Client: The target is the addiction module antidote protein of the HigA family, from Pseudomonadota.

Target sequence: MSREVALVHPGEILLKDWLEPLGISQYALANAIGVPRRRINEIVRGQRAISADTATRLGAFFDVDAQGWLALQAWGIG

Starting minibinder: MEELIKEFNELLEEIKEYAAFDPESEELAKWVIRFLRKAAKAPLKSKSSEEEKKEALRKLIEVAKRWKKRFKIAKELAESQ

In silico complex, binder last:
């Protein structure tokens, strides 16, 4: 029997639940928070973890607790 | 519009209920709900047309439905231990 924890990739959450519903491109996000476009793209594709620095910048941009991004990342691995 | 707002709020309550099975999920759900509520306020306060406001809220309802499903699955997995 297959039992799976609800595995969520934080980059997929950022893309599908935050960026797309709000109409924000990866390019616009990268510019707004001051990081290279490639960093956002790699995060969205699951090729890069959300660092504390990136979480802080995301939290400031979306006006949410930056720690939530790190908690999401830990919950999704679990 | 009233029906969409009602649906949205009911989904947020369900997210809270499904996530209550452990403290980590409970805290994550609070963070998600705070974001969703903030995101919903901008279209409702804008000068956008009524249809544009409804479409923005429908997108957030879909996000809320995904979170409800994620927490429901996580709860079911935890309970099958």
């Amino acid at each position: 029997m297959s039992r799976e924890v609800a595995l969520v990739h934080p980059g997929e959450i950022l893309l599908k639940d935050w960026l797309e519903p709000l109409g924000i491109s990866q390019y616009a996000l990268a510019n707004a928070i001051g990081v290279p476009r490639r960093r956002i793209n790699e995060i969205v594709r699951g090729q890069r973890a959300i660092s504390a620095d990136t979480a802080t910048r995301l939290g400031a941009f979306f006006d949410v607790d930056a720690q939530g991004w790190l908690a999401l990342q830990a919950w999704g691995i679990g | 519009m009233e029906e969409l707002i009602k649906e949205f709020n009911e989904l947020l309550e369900e997210i809270k209920e499904y996530a209550a099975f452990d403290p980590e999920s409970e805290e994550l759900a609070k963070w998600v709900i705070r974001f969703l509520r903030k995101a919903a306020k901008a279209p409702l306060k804008s000068k956008s047309s009524e249809e544009e406001k409804k479409e923005a809220l429908r997108k957030l309802i879909e996000v809320a439905k995904r979170w409800k499903k994620r927490f429901k699955i996580a709860k079911e997995l935890a309970e099958s231990q």

Consultant: All structures and binding effects discussed here are computational predictions, not laboratory measurements.

Client: How should the F35H/K59P variant rank against the starting design?

Consultant: Below it in predicted binding, so the start remains the template, the best design so far. In binder helix 2, Phe35 rests against the target's Trp18 and Leu22; histidine keeps Trp18 but trades Leu22 for Phe62 and Val64. In helix 3, Pro59 meets target Pro21 as lysine does. The binder's Trp31 and Trp67 both lose target Leu72. A more polar ring or a proline straining the helix could be responsible.

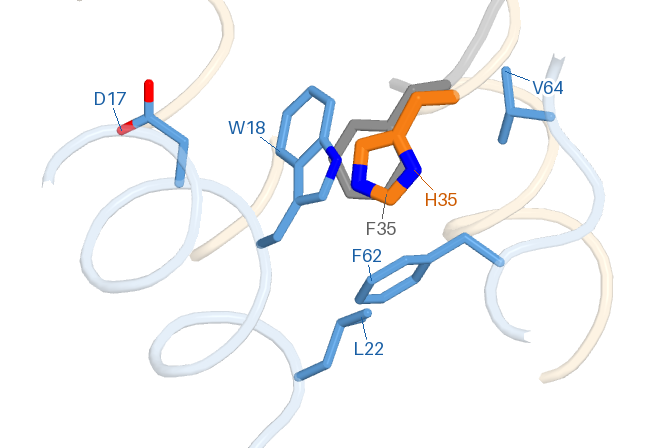
F35H is shown near target Trp18, Leu22, Phe62 and Val64, with the old side chain gray, the new one orange and target residues blue. Dashes in these pictures mark polar contacts in a single prediction; the discussion ignores those that don't recur across predictions.

Client: How would L77M change the binder's engagement with the target?

Consultant: It leaves predicted engagement about the same, and the template stays. Near the end of binder helix 3, leucine and methionine both lie against target Val5, so one hydrophobic side chain seems to serve as well as the other.

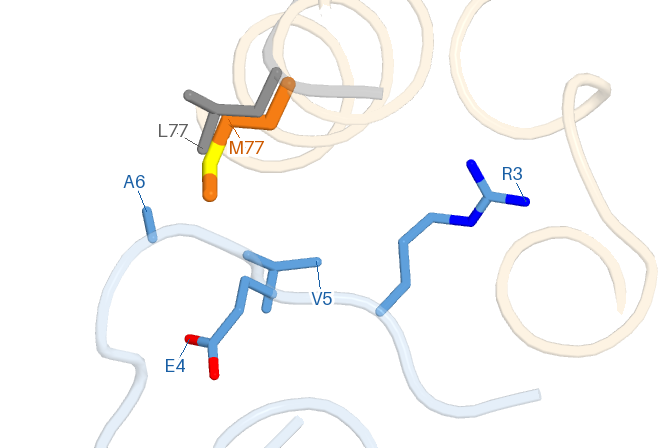
L77M is shown with target Arg3, Glu4, Val5 and Ala6.

Client: Give a verdict on K38E/L77Y: tighter, looser or the same?

Consultant: Looser, by prediction, so neither replacement is kept. Lys38 in binder helix 2 forms a salt bridge with target Asp63 and a hydrogen bond to its backbone. Glutamate puts a negative charge there instead, a plausible penalty even though binder Arg34 takes over those bonds. Binder Tyr77 also shifts from target Val5 to Ser2 and Arg3, so repulsion may not be the only cause.

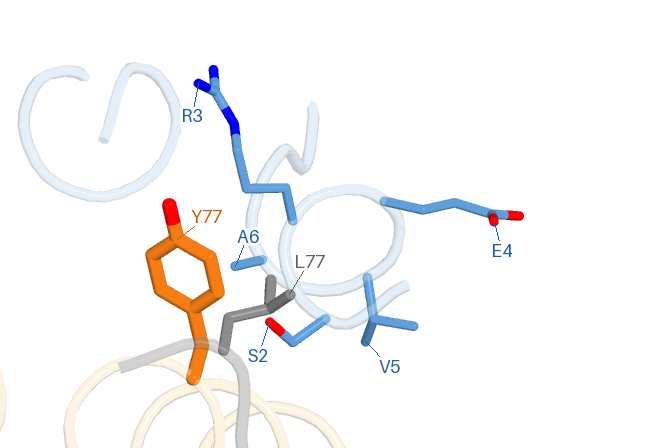
L77Y is shown beside the target stretch from Ser2 to Ala6.

Client: Is binding lower or higher after F35M/R70L?

Consultant: Far lower in the prediction, with no reliable placement of the binder. The variant gives up the Phe35 ring that sits against target Trp18 and Leu22. It also removes Arg70 in binder helix 3, which touches target Val8 and pairs with Asp17. Leucine cannot form that salt bridge, though either replacement could contribute.

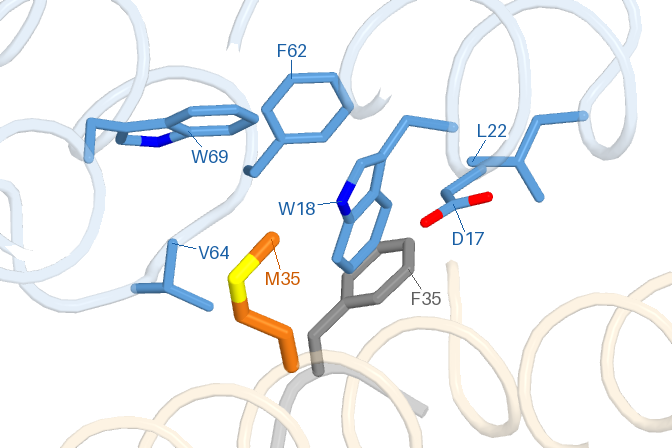
F35M is shown among target Trp18, Leu22, Phe62 and Trp69.

Client: Does L60W/V63K tend to improve or spoil binding?

Consultant: It is predicted to spoil it badly. Both positions lie in binder helix 3, where Leu60 only grazes target Pro21 and Val63 fits against target Asp17 and Pro21. A bulky ring and a long, charged side chain may crowd this patch, but there is no dependable bound structure to confirm that.

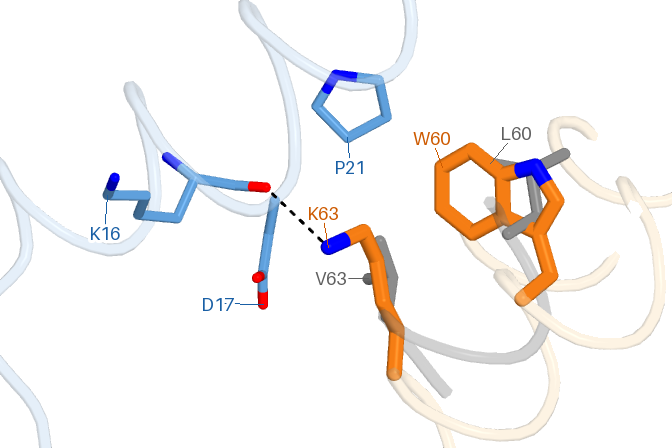
L60W and V63K are shown with target Lys16, Asp17 and Pro21.

Client: Would A74Y be preferred over the template?

Consultant: No, the template is expected to bind better. Ala74 in binder helix 3 touches target Trp75, and so does tyrosine. The much larger side chain finds no new partner, and the contacts alone do not explain the decline.

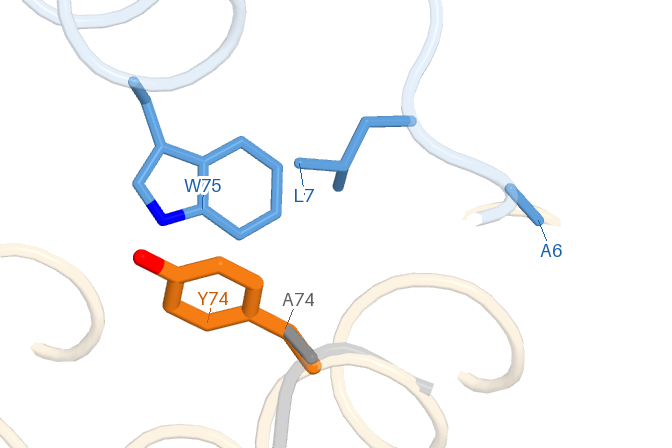
A74Y is shown near target Ala6, Leu7 and Trp75.

Client: Where does F35E/F71M rank against the template?

Consultant: Far below it in predicted binding, and the binder has no convincing position on the target. Glutamate at binder position 35 would bring a charge to the hydrophobic patch at target Trp18 and Leu22, which is likely costly. Phe71 in binder helix 3, which leans on target Trp75, changes too, so this variant cannot separate the two effects.

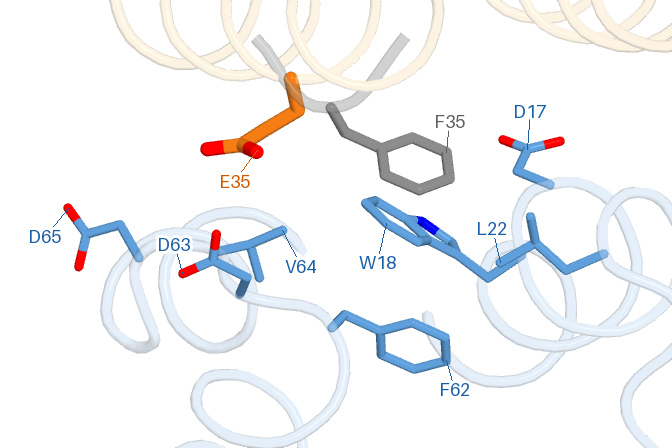
F35E is shown with target Trp18, Leu22, Phe62 and Val64.

Client: What would K59M do to engagement?

Consultant: It weakens predicted engagement, so Lys59 stays. Both side chains reach from binder helix 3 to target Pro21, and the contacts offer no explanation. The positive charge might be useful near the target's acidic residues, but that is an inference.

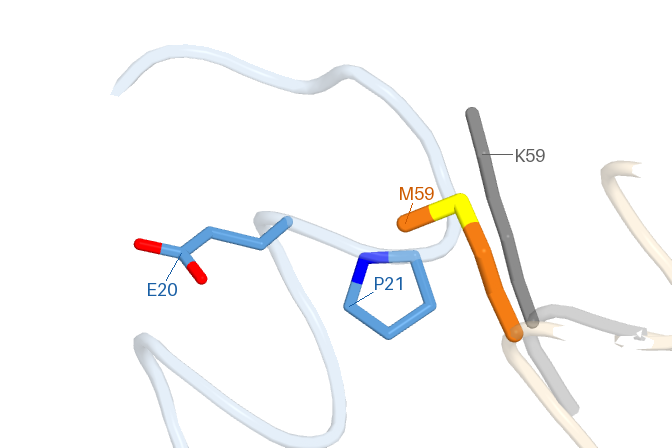
K59M is shown beside target Glu20 and Pro21.

Client: Is W31T/V63K tighter, looser or the same?

Consultant: Much looser, as computed, with no trustworthy bound arrangement. Trp31 in binder helix 2 nestles among the target's Trp18, Val64, Asp65, Gly68, Trp69 and Leu72, and hydrogen-bonds to the Asp65 backbone. Threonine is probably too small to fill that space. However, V63K also appears in the earlier L60W/V63K variant, so the loss cannot be assigned to position 31 alone.

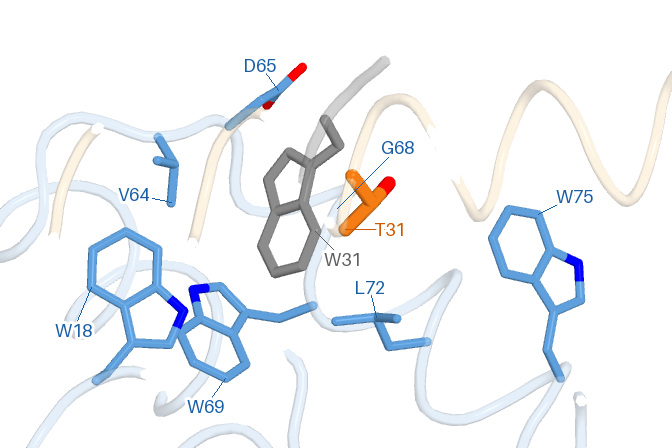
W31T is shown among target Trp18, Val64, Asp65, Gly68, Trp69 and Leu72.

Client: Does F71Y make binding lower or higher?

Consultant: Lower, according to the prediction. Tyrosine retains the contact with target Trp75, while binder Trp31 loses target Leu72. The only addition is a hydroxyl, which may suit this hydrophobic spot poorly or nudge the neighboring side chains.

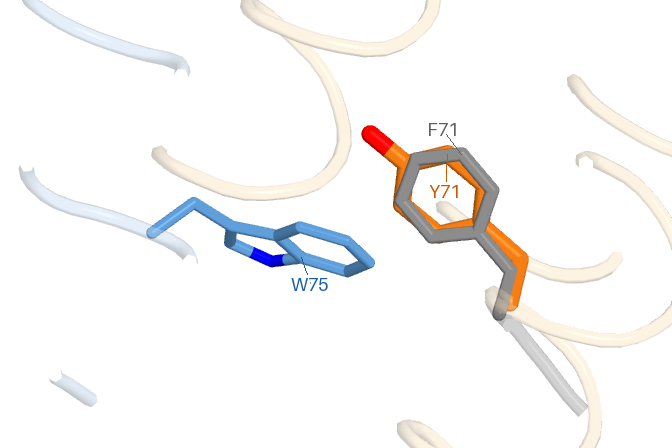
F71Y is shown next to target Trp75.

Client: Would S25L tend to improve binding or spoil it?

Consultant: It tends to spoil modelled binding. Ser25 in binder helix 2 hydrogen-bonds to target Trp75, whereas leucine can only rest against it. The binder's Trp31 and Trp67 also lose target Leu72, and binder Ala74 loses target Trp75, suggesting that the extra bulk disturbs the surrounding fit.

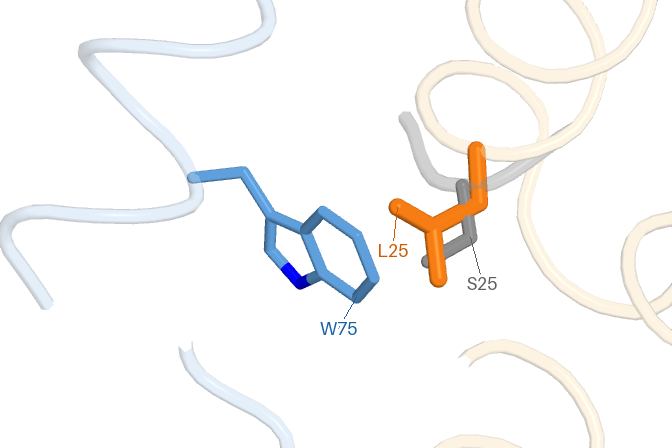
S25L is shown with target Trp75.

Client: Is S25M preferable to the template for engaging the target?

Consultant: No, the template is predicted to bind far better. Methionine likewise exchanges the hydrogen bond to target Trp75 for a nonpolar contact. Both replacements point to a small, polar side chain at binder position 25, although the contacts do not show why methionine costs so much.

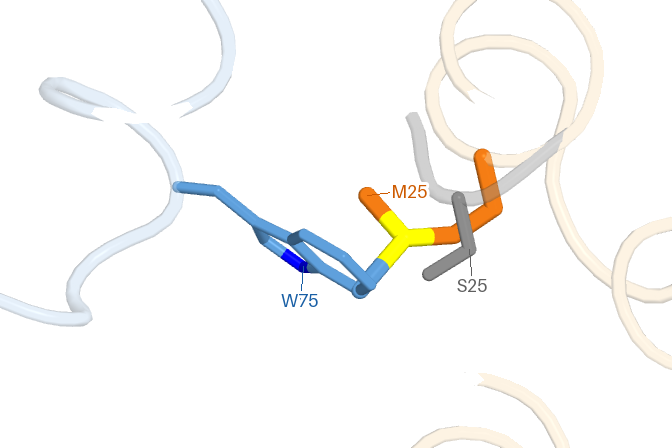
S25M is shown beside target Trp75.

Client: How should R70E be ranked against the template?

Consultant: Far below it by prediction, with no credible docked structure. Binder Arg70 lies against target Val8 and forms a salt bridge with Asp17. Glutamate would turn that attraction into repulsion, the likely reason for the loss. As a single replacement, it shows that position 70 matters in its own right.

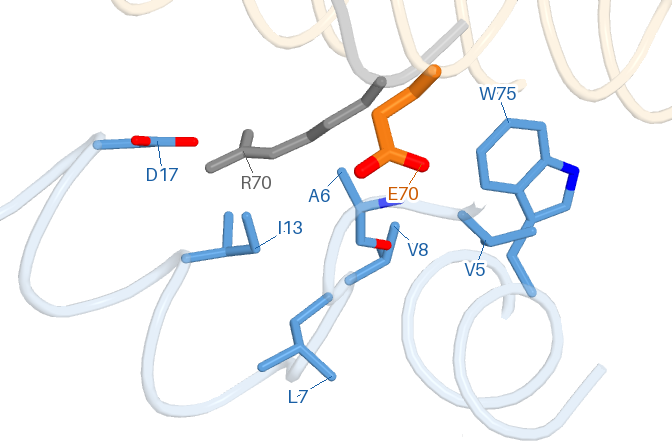
R70E is shown near target Val8, Ile13 and Asp17.

Client: How would F35L/A39L alter engagement?

Consultant: Computed engagement is essentially unchanged, so the start is still the template. Binder Leu35 keeps target Trp18 and exchanges Leu22 for Phe62 and Val64. One turn along helix 2, Ala39 scarcely reaches target Leu22, but Leu39 contacts both it and Trp18. Binder Leu36 gains target Trp18, while binder Trp31 loses Trp18 and Leu72. The hydrophobic contacts appear to be redistributed without net benefit.

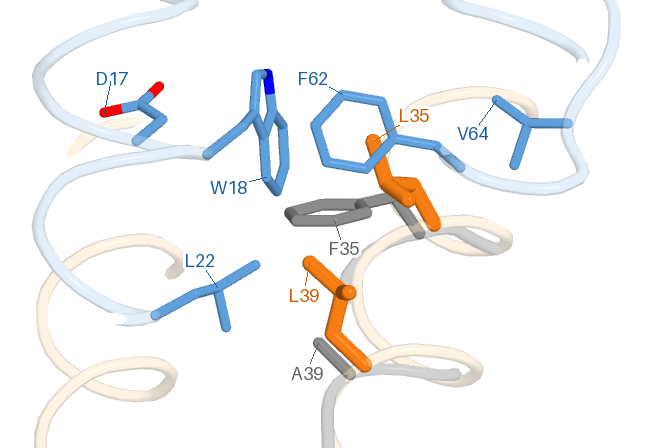
F35L and A39L are shown with target Trp18, Leu22, Phe62 and Val64.

Client: What is the verdict on L77I: tighter, looser or the same?

Consultant: About the same in the prediction, and it is not carried forward. Isoleucine makes no lasting contact with the target, so the touch between binder Leu77 and target Val5 probably contributes little.

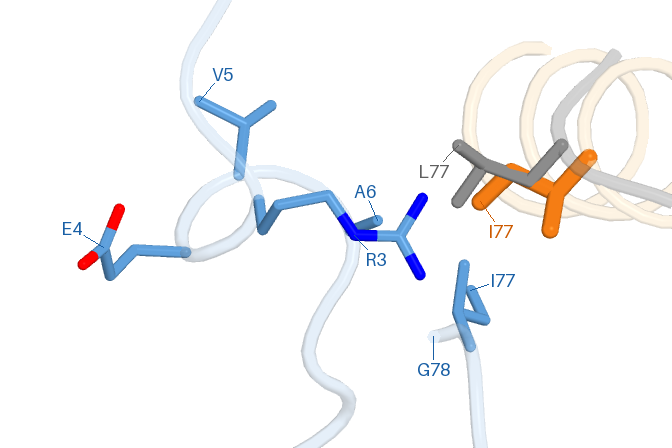
L77I is shown near target Arg3, Glu4, Val5 and Ala6.

Client: After V32M, is binding lower or higher?

Consultant: Higher, as predicted binding goes, and this variant becomes the template. Val32 in binder helix 2 has no consistent partner on the target, but the longer methionine reaches target Trp18. Binder Arg34 also gains a salt bridge and a backbone hydrogen bond with target Asp63, plus contact with Val64. The flexible, sulfur-containing side chain plausibly fills unused space beside the aromatic ring.

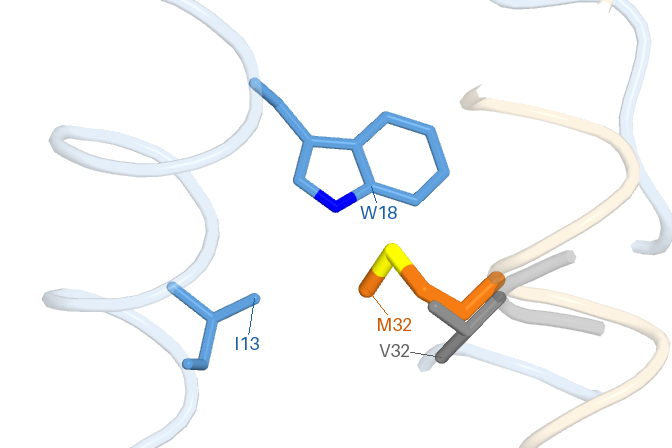
V32M is shown with target Ile13 and Trp18.

Client: Is L28Q/A39L likely to improve or spoil binding?

Consultant: It is expected to spoil it severely, leaving the bound arrangement uncertain, so the V32M template stays. Leu28 in binder helix 2 sits against target Leu72 and Trp75, a nonpolar surface ill suited to glutamine's amide. That makes L28Q the likelier cause. Still, A39L is tolerated earlier only alongside F35L, and it might crowd the larger Phe35 here.

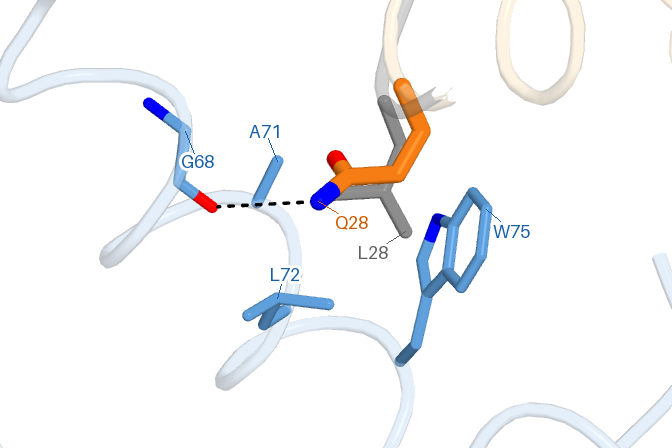
L28Q is shown near target Gly68, Ala71, Leu72 and Trp75.

Client: Would L28I/F71M be preferred over the template?

Consultant: Yes, it is predicted to bind better, and both replacements join Met32 in the template. Binder Ile28 keeps target Leu72 and Trp75 and adds Ala71, while binder Met71 preserves the contact with target Trp75. Binder Arg34 moves from target Asp63 and Val64 to a salt bridge with Asp65, and binder Lys38 picks up Val64. The reshaped hydrophobic side chains may fit the target helix more closely, but neither can be credited alone.

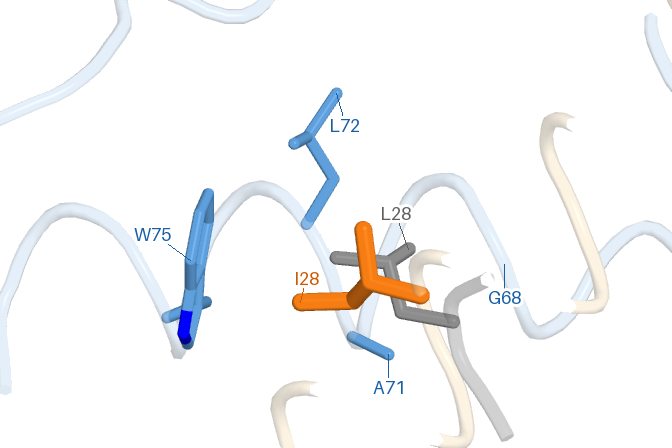
L28I is shown with target Gly68, Ala71, Leu72 and Trp75.

Client: How does I28M/M32V rank against the template?

Consultant: Below it in modelled binding, so neither replacement is kept. Binder Met28 touches target Ala71, Leu72 and Trp75 just as isoleucine does, but Val32 no longer reaches target Trp18. Binder Arg34 swings back from target Asp65 to Asp63. Losing the Trp18 contact is a plausible cause, given the V32M result, though Met28 may also contribute.

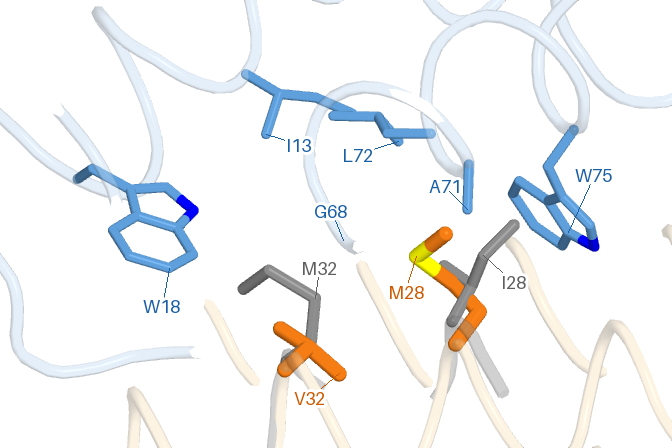
I28M and M32V are shown with target Trp18, Ala71, Leu72 and Trp75.

Client: Which design is best overall?

Consultant: The one carrying L28I/V32M/F71M. It is predicted to bind far better than the start, and its interface is modelled with confidence.

Final sequence: MEELIKEFNELLEEIKEYAAFDPESEEIAKWMIRFLRKAAKAPLKSKSSEEEKKEALRKLIEVAKRWKKRMKIAKELAESQ

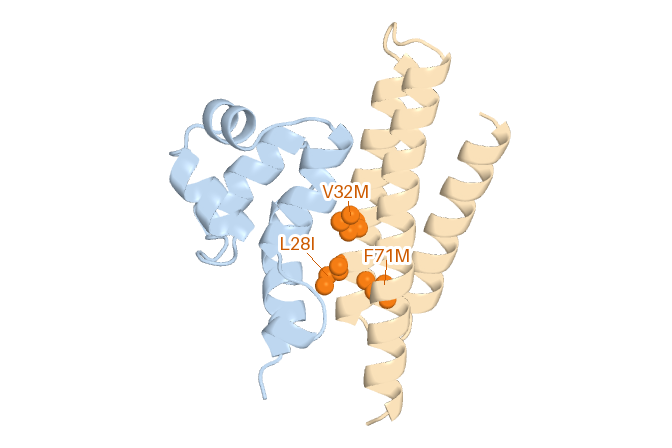
The whole final complex is shown with the target pale blue, the binder pale orange and the side chains changed by L28I/V32M/F71M as orange spheres.

Client: What does this target want from a binder?

Consultant: The predictions favor a hydrophobic face on binder helix 2. The large Trp31 ring sits among target Trp18, Val64, Gly68, Trp69 and Leu72, Met32 has the length to reach Trp18, and Phe35 covers Trp18 and Leu22, although leucines at binder positions 35 and 39 together do about as well. Around target Trp75, they favor the binder's nonpolar Ile28 and Met71, with the small Ser25 supplying a hydrogen bond.

They also favor positive charges facing the target's aspartates: binder Arg66 and Arg70 at Asp17, Lys38 at Asp63, and Arg34 at Asp65. On helix 3, Trp67 hydrogen-bonds to target Asp17 and touches Ile13 and Trp75, while the binder's compact Val63 and Lys59 meet target Pro21. Binder position 77 accepts leucine, methionine or isoleucine.

In the binder, the predictions argue against reversing the charge at 70, long hydrophobic side chains at 25, methionine at 59, and tyrosine at 71 or 74. With less certainty, because these replacements come in pairs, they also disfavor polar side chains at 28 or 35, a small one at 31, glutamate at 38, proline at 59, and added bulk or charge at 60 and 63.